Designing a minibinder against the Thermoflavifilum copper chaperone CopZ

Target, CopZ: MNLYRKLFLLAGLTLLLISHAASAQRAVATVRIQTNIQKCEACKQILLNYLKREPGIISANVNTYNKIVTVRYYTERTNPLYIEYAIANAGFDADTVKANPDSYQLLPPCCKDTTSQQKPPANK

Starting binder: DKFAVEKISDAIKDFLTIKAVLRAQMKKIIDDHEKEGGDPKELRKLLRRIYRFFMRIALRQMLRRIRYPIEMALRYAKYMQ

Co-folded model of the target and the binder:
């Protein structure tokens, strides 16, 4: 094998390694997250629009009857905990993560759980 | 954040792998050239230039790969106080 062919193979191998390191994230997973979302179409759309903008999410489905949000996502770009934070940031409880209170306060009245809401001096 | 640490570690590992493979293959090329009776001096100069070129590309790629998990970790850090 002559020197030219060895140099060509070196450059090709190096480019291949660089390309593999930059490869697209394709592993997909699904997570089911329990929320406190109310049976209100406005709530559902608010959450879906928020999740549509979050990095790494492919799709989301909100079931307002059992309050489960099912999220398909790229495992290289996000994880279930970050998705729970995104739901909390939209104003809804997500499993053990409590809703961001600022975002919760901005929700329409039909989205707020008045039956389980404590009437505390601290407003939450 | 275990997620961010894992992704940063993967980026660094890939960079170090590129470095190690490139250095090993360059040594083999020089050794084979010397066995064939060639003068390695000019070949070392050429390979050093090639090494620097690819390592700049690999470093830039590694830095880009590290940025995303850091930004994601910062995005959600305040909600886990």
């Amino acid at each position: 094998m002559n020197l030219y062919r060895k140099l060509f193979l070196l450059a090709g191998l190096t480019l291949l390694l660089i390309s593999h390191a930059a490869s697209a994230q394709r592993a997909v997973a699904t997570v089911r997250i329990q929320t406190n979302i109310q049976k209100c179409e406005a709530c559902k759309q608010i959450l879906l629009n928020y999740l549509k903008r979050e990095p790494g999410i492919i799709s989301a489905n909100v079931n307002t009857y059992n309050k489960i949000v099912t999220v398909r996502y790229y495992t290289e770009r996000t994880n279930p905990l970050y998705i729970e934070y995104a739901i909390a940031n939209a104003g809804f409880d997500a499993d053990t993560v409590k809703a961001n209170p600022d975002s919760y306060q901005l929700l329409p009245p039909c989205c707020k759980d008045t039956t389980s809401q404590q009437k505390p001096p601290a407003n939450k | 954040d275990k997620f961010a640490v894992e992704k940063i570690s993967d980026a660094i590992k890939d960079f170090l792998t590129i470095k190690a493979v490139l250095r090993a293959q360059m040594k083999k090329i020089i050794d084979d050239h010397e066995k064939e009776g060639g003068d390695p001096k000019e070949l070392r100069k050429l390979l050093r230039r090639i090494y620097r070129f690819f390592m700049r590309i690999a470093l830039r790629q590694m830095l880009r790969r590290i940025r995303y998990p850091i930004e994601m970790a910062l995005r959600y850090a305040k909600y886990m106080q």

Every structure and binding outcome here is a computed prediction, and nothing has been measured.

1. R65Y/A73I edits two binder residues that only graze the target, Arg65 at Ala21 and Ala73 at Tyr82. The mutant is a poorer predicted binder, so the starting design remains the reference. Tyr65 reaches target Ala22 and Gln25, but Ile73 finds no lasting partner, and binder Val21 loses target Leu13. The added bulk may shift how the helices sit.

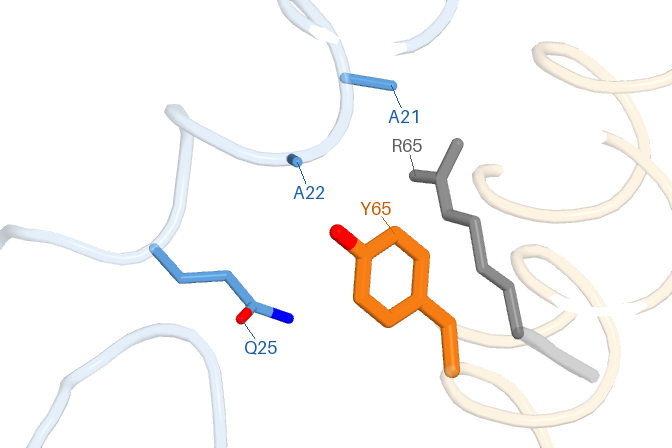
R65Y beside target Ala21, Ala22 and Gln25, with the old side chain gray, the new one orange and target residues blue. In every panel, a dashed line is a polar contact in that particular model; the text follows the consensus of the predictions, so the two can differ.

2. In I30R/L43A, binder Ile30 has no regular target contact, while Leu43 rests against target Leu3. The calculation favors this mutant, which becomes the reference. Arg30 stays off the interface and Ala43 keeps its partner, while binder His33 and Glu42 now also reach target Leu3, and binder Leu46 meets target Tyr4. The smaller alanine plausibly lets the target helix settle closer, though neither edit is tested alone.

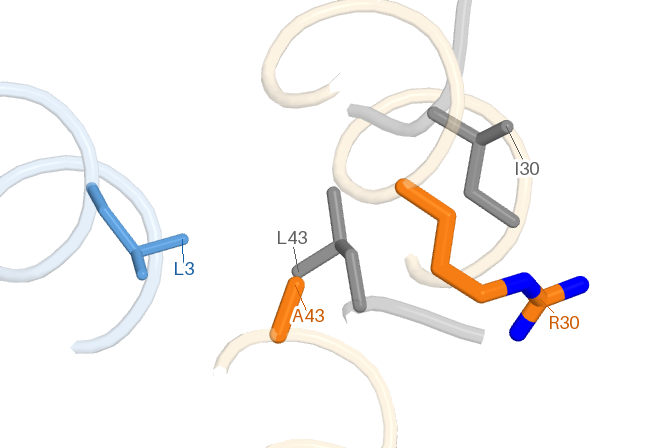
L43A and I30R, shown with target Leu3.

3. F54L/M80Q replaces binder Phe54, which lies against target Ala11, Thr14 and Leu15, and binder Met80, which touches target Tyr82. Predicted binding is about unchanged, and the reference stays. Leu54 covers the same residues, Gln80 only skims target Tyr82 and Tyr85, and binder Ala58 and Gln61 gain packing against target Ile18. Leucine seems an adequate hydrophobic substitute in this setting.

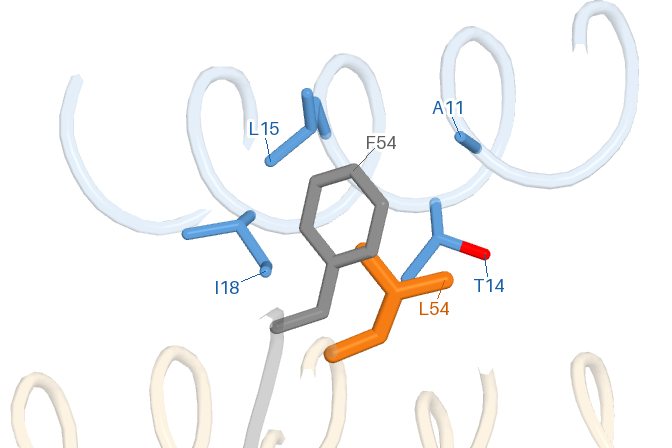
F54L among target Ala11, Thr14, Leu15 and Ile18.

4. D1I/Y79W alters both ends of the binder. Asp1 hydrogen-bonds to target Tyr82, while Tyr79 contacts target Tyr85, Ala88 and Val97 and hydrogen-bonds to Asn89. The pair is expected to reduce affinity sharply. The mutant cannot be placed reliably on the target, so its contacts offer no explanation, although both edits remove hydrogen-bonding oxygens.

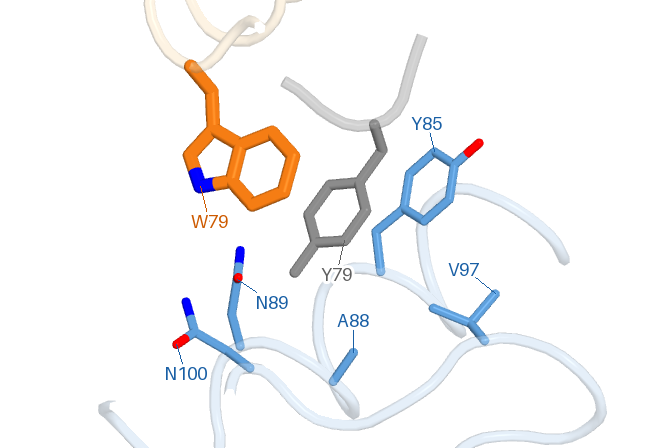
Y79W overlaid on the reference pose, near target Tyr85, Ala88, Asn89 and Val97.

5. F15Y/Q61V changes binder Phe15, which has no persistent target contact, and Gln61, which hydrogen-bonds to the backbone of target Ile18. This mutant is predicted to boost binding and becomes the reference, with I30R/L43A retained. Tyr15 remains outside the interface, while Val61 nestles against target Ala21 and Ala22. Binder Phe54 and Ala58 gain target Ile18, and binder Arg64 gains target Gln25. In exchange, binder Lys7 loses its salt bridge to target Glu76, and binder Tyr68 loses target Pro55 and a backbone hydrogen bond to Arg77. A compact nonpolar residue probably suits the alanine patch, but F15Y may contribute too.

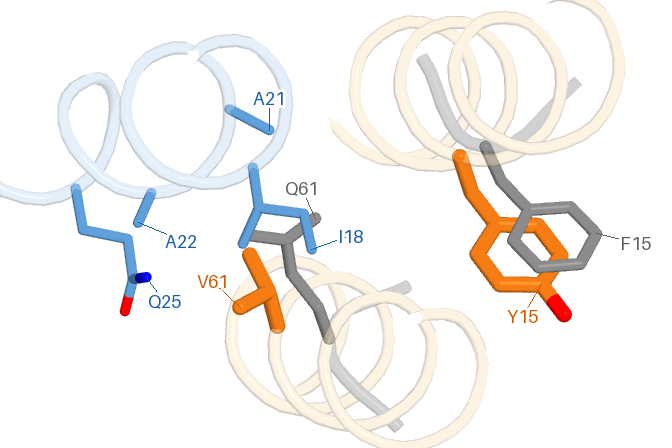
Q61V and F15Y, shown with target Ile18, Ala21, Ala22 and Gln25.

6. D14T/A43V edits binder Asp14, which touches target Ala21, and binder Ala43, next to target Leu3. The result is computed to be strongly unfavorable. Both new residues keep those partners, but binder His33 and Glu42 lose target Leu3, and Glu42 loses its hydrogen bond to target Tyr4. Like the original leucine, valine may be too large at position 43 to allow a close approach.

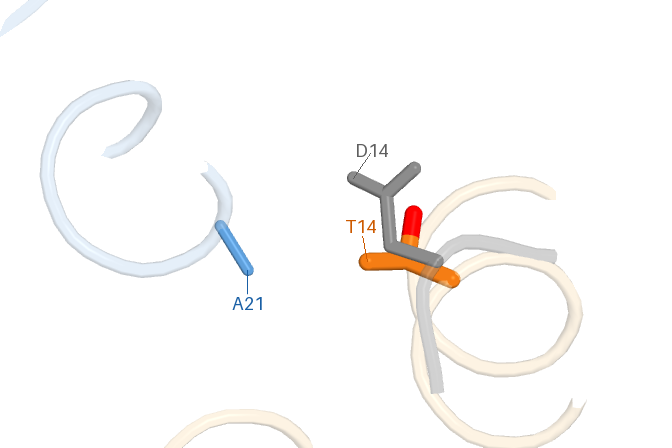
D14T next to target Ala21.

7. D14E/R65E lengthens binder Asp14, beside target Ala21, and reverses the charge of binder Arg65. In this reference, Arg65 touches target Ala21 and Gln25, hydrogen-bonds to the Ala21 backbone and forms a salt bridge with Glu76. The calculation disfavors the mutant. Glu14 keeps its contact, but Glu65 has only a hydrogen bond to the backbone of target Ala22. Losing the positive partner for Glu76 is a likely cost.

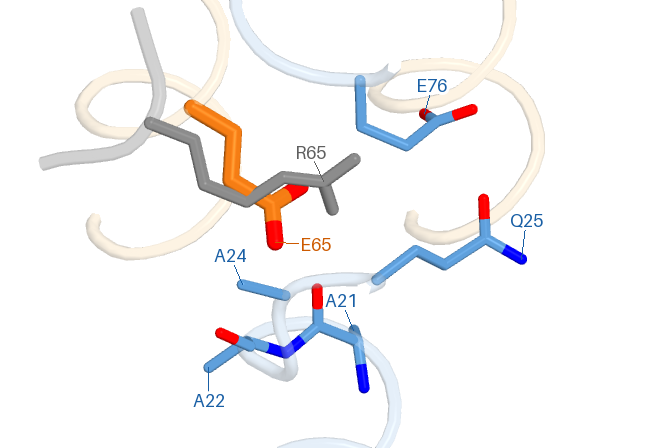
R65E with target Ala21, Ala22, Gln25 and Glu76.

8. F54V/M72R replaces binder Phe54, which now spans target Ala11, Thr14, Leu15 and Ile18, and binder Met72, which sits against target Pro55 and Tyr82. This is a far poorer predicted binder, with no trustworthy bound arrangement to inspect. Valine may underfill a hydrophobic patch, or arginine may put charge where nonpolar packing is needed.

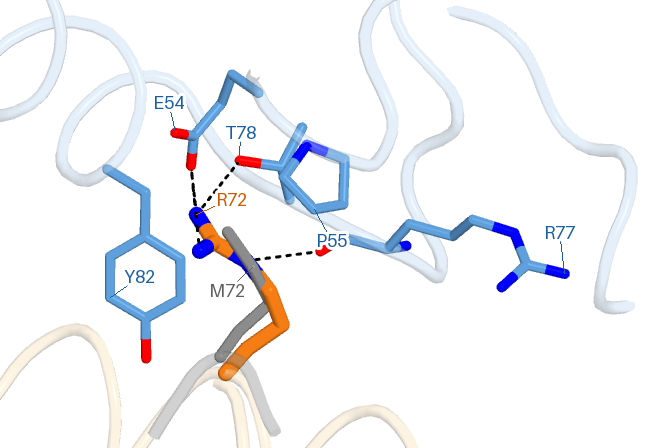
M72R with target Glu54, Pro55, Arg77 and Tyr82.

9. In E42F/F54L, binder Glu42 starts out touching target Leu3 and hydrogen-bonding to Tyr4, while binder Phe54 covers the target patch from Ala11 to Ile18. Binding is predicted to diminish greatly. Phe42 touches both of the same residues but cannot form the hydrogen bond, Leu54 falls short of Ile18, and binder Arg65 loses its salt bridge. F54L appears tolerated in mutant 3, which casts suspicion on E42F, but Phe54 has no Ile18 contact to lose in that earlier reference.

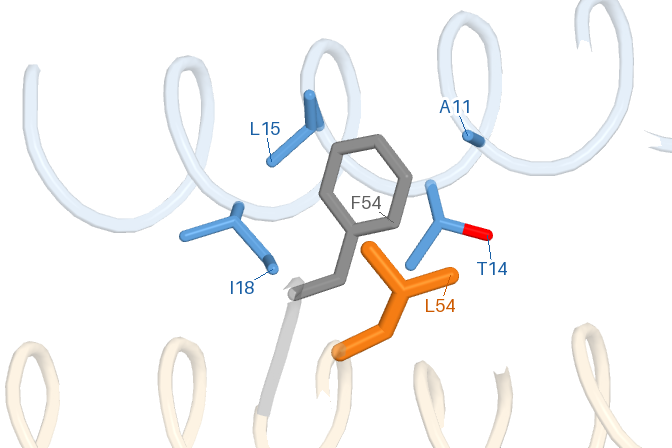
F54L alongside target Ala11, Thr14, Leu15 and Ile18.

10. Y68N/M80F swaps binder Tyr68, which leans on target Arg77, and binder Met80, which meets target Tyr82. The pair is computed to be unfavorable. Phe80 reaches both target Tyr82 and Tyr85, but Asn68 hardly reaches Arg77, and binder Arg64 leaves target Gln25. Extra aromatic contact at the tail apparently fails to make up for those losses.

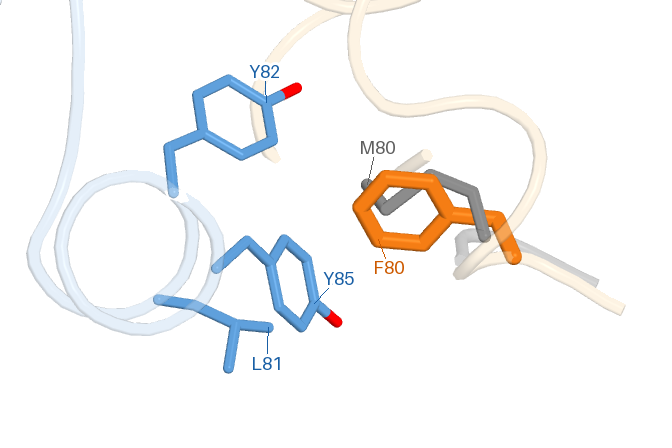
M80F near target Leu81, Tyr82 and Tyr85.

11. Y68D/M80I revisits binder Tyr68 and Met80, the partners of target Arg77 and Tyr82. It is expected to reduce affinity. Asp68 forms a salt bridge with Arg77, Ile80 keeps Tyr82, and binder Lys7 regains its bridge to target Glu76, while binder Arg64 again loses target Gln25. These contacts do not readily explain the result, though exposed charge pairs often gain little over contact with water.

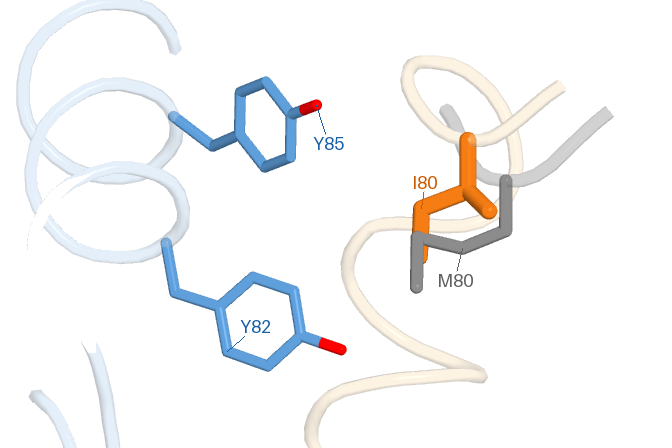
M80I beside target Tyr82 and Tyr85.

12. R65Y/Y68R exchanges the side chains of binder Arg65, which engages target Ala21, Gln25 and Glu76, and binder Tyr68, which lies along target Arg77. The calculation strongly disfavors the exchange. Tyr65 touches target Ala22 and hydrogen-bonds to its backbone, while Arg68 sits close to Arg77. Moving the positive charge one helical turn probably trades attraction for repulsion.

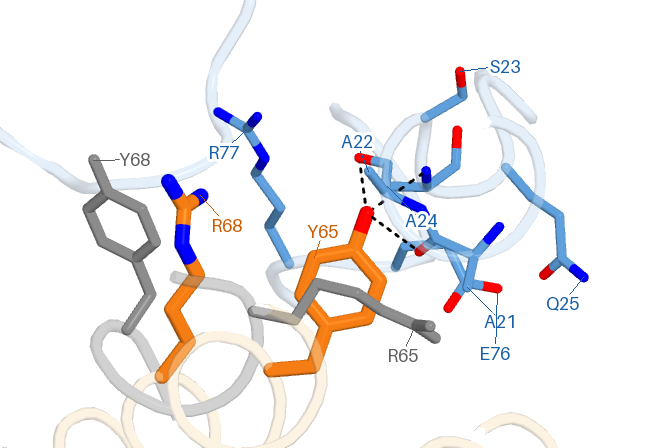
R65Y and Y68R with target Ala21, Ala22, Gln25, Glu76 and Arg77.

13. L46M/R65H edits binder Leu46, in contact with target Tyr4 and Leu7, and binder Arg65, linked to target Ala21, Gln25 and Glu76. The mutant is a poorer predicted binder. Met46 keeps only Leu7, and His65 touches only target Ala22. Histidine, shorter and mostly uncharged, seems unable to take over arginine's role, and the lost Tyr4 contact may add to the cost.

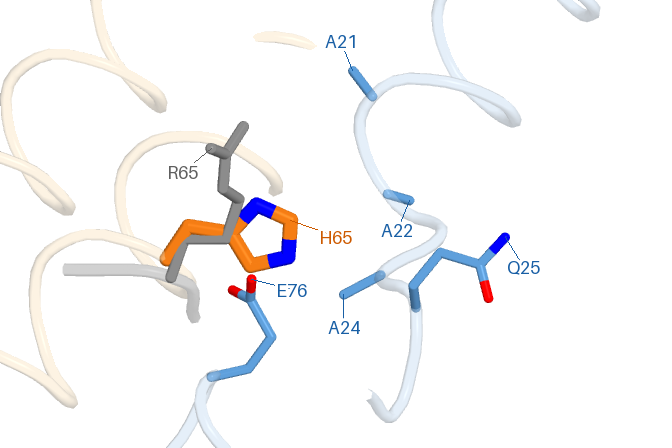
R65H near target Ala21, Ala22, Gln25 and Glu76.

14. I57L/Y68R changes binder Ile57, against target Ile18, and binder Tyr68, against target Arg77. These edits are predicted to diminish binding. Leu57 preserves its contact, whereas Arg68 again brings like charges together, and binder Arg65 loses its bridge to target Glu76. Repulsion may contribute, but since the Asn68 and Asp68 mutants also fall behind, loss of the tyrosine ring is the simpler shared explanation.

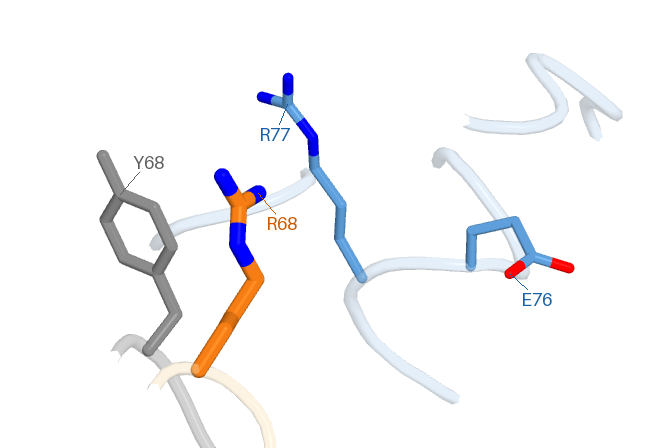
Y68R beside target Glu76 and Arg77.

15. D14L/R64T removes the charges of binder Asp14 and Arg64, which touch target Ala21 and Gln25 respectively. A large reduction in affinity is expected. Leu14 still meets Ala21, but Thr64 has no stable partner. Binder Phe54 and Ala58 also lose target Ile18, and the binder's own Ile18 loses target Leu17, suggesting that the central hydrophobic packing loosens.

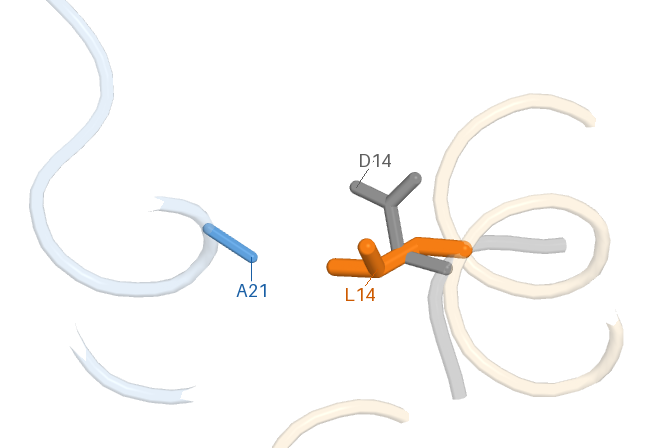
D14L next to target Ala21.

16. K7M/Y79R replaces binder Lys7, next to target Glu76, and binder Tyr79, which rests on target Tyr85 and hydrogen-bonds with it and with Asn89. The mutant is computed to be highly unfavorable. Met7 only brushes Glu76, and Arg79 makes marginal contact with target Glu54 and Asn89. The salt bridge from binder Arg65 and the hydrogen bond from binder Tyr76 to target Glu54 also disappear, so the disturbance seems to spread beyond the edited sites.

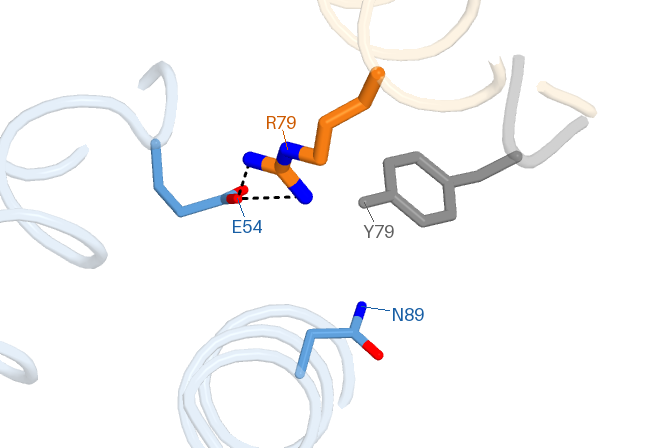
Y79R near target Glu54 and Asn89, with the reference binder overlaid on the mutant's pose.

17. V61R/R65K edits binder Val61, on target Ala21 and Ala22, and binder Arg65, which spans target Ala21, Gln25 and Glu76. The outcome is a much poorer predicted binder. Arg61 touches target Ile18 and hydrogen-bonds to the target backbone at Ile18 and His20, but leaves the alanines, while Lys65 holds no consistent contact. Positive charge alone seems insufficient at position 65, although the bulky Arg61 could also be displacing it.

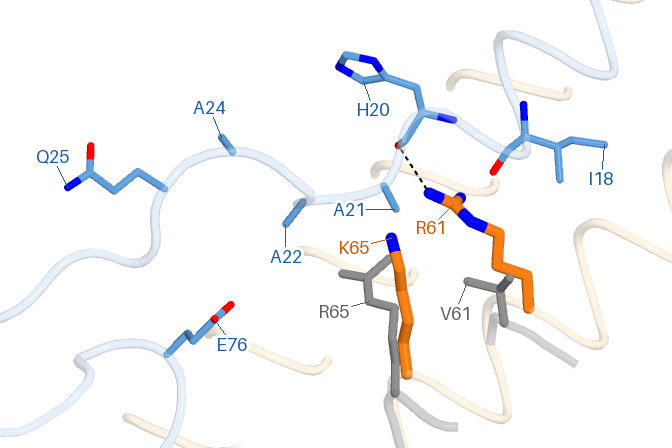
V61R and R65K with target Ile18, His20, Ala21, Ala22, Gln25 and Glu76.

18. F3H/H33Y changes binder Phe3, tucked against target Arg77, Thr78, Asn79 and Tyr82, and binder His33, beside target Leu3. It is heavily disfavored by the calculation. His3 retains only Asn79. Tyr33 keeps Leu3, but binder Asp32 loses its salt bridge to target Lys6, and binder Glu42 its hydrogen bond to target Tyr4. The more polar His3 probably fills its site poorly, and the larger Tyr33 may unsettle its neighbors.

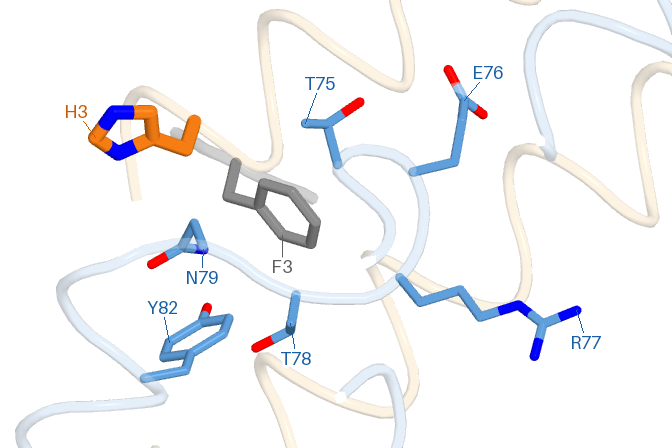
F3H among target Arg77, Thr78, Asn79 and Tyr82.

The best design overall is mutant 5, which carries F15Y/I30R/L43A/Q61V. It is a far better predicted binder than the start, and its interface is modelled with confidence.

Final binder: DKFAVEKISDAIKDYLTIKAVLRAQMKKIRDDHEKEGGDPKEARKLLRRIYRFFMRIALRVMLRRIRYPIEMALRYAKYMQ

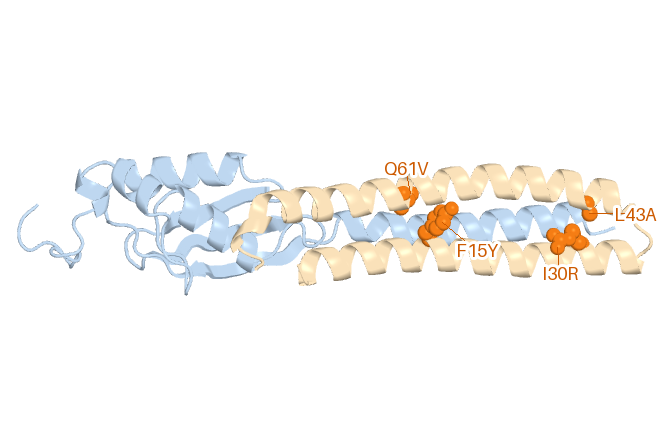
The final complex, with the target pale blue, the binder pale orange and the side chains that differ from the start as orange spheres.

Because the edits come in pairs, the preferences of single positions are inferences. Along the target's N-terminal helical stretch, the predictions favor a continuous, close-fitting hydrophobic surface. Binder Leu46, Leu47 and Ile50 cover target Leu7, binder Leu22 and Ile29 cover target Leu10, and binder Phe54, Ile57 and Ala58 gather around target Ile18. Small nonpolar side chains are favored near either end: alanine at binder position 43, facing target Leu3, and valine at 61, facing target Ala21 and Ala22.

On the target surface around Arg77, Tyr82 and Tyr85, the predictions favor large aromatic or nonpolar residues, supplied by binder Phe3, Tyr68, Met72, Tyr76 and Tyr79. They also favor keeping particular charged residues: binder Arg65 for target Glu76, binder Arg64 for target Gln25, and binder Glu42 for target Tyr4.

The binder edits to avoid, on these predictions, are added bulk at 43, arginine at 61, 68, 72 or 79, replacement of Asp14, Arg64 or Arg65, and smaller substitutes for Phe3 or Tyr68. Phe54 is also best kept, since leucine holds level in only one setting. A new salt bridge or hydrogen bond is not enough to make a mutant favorable when existing packing is lost along the way.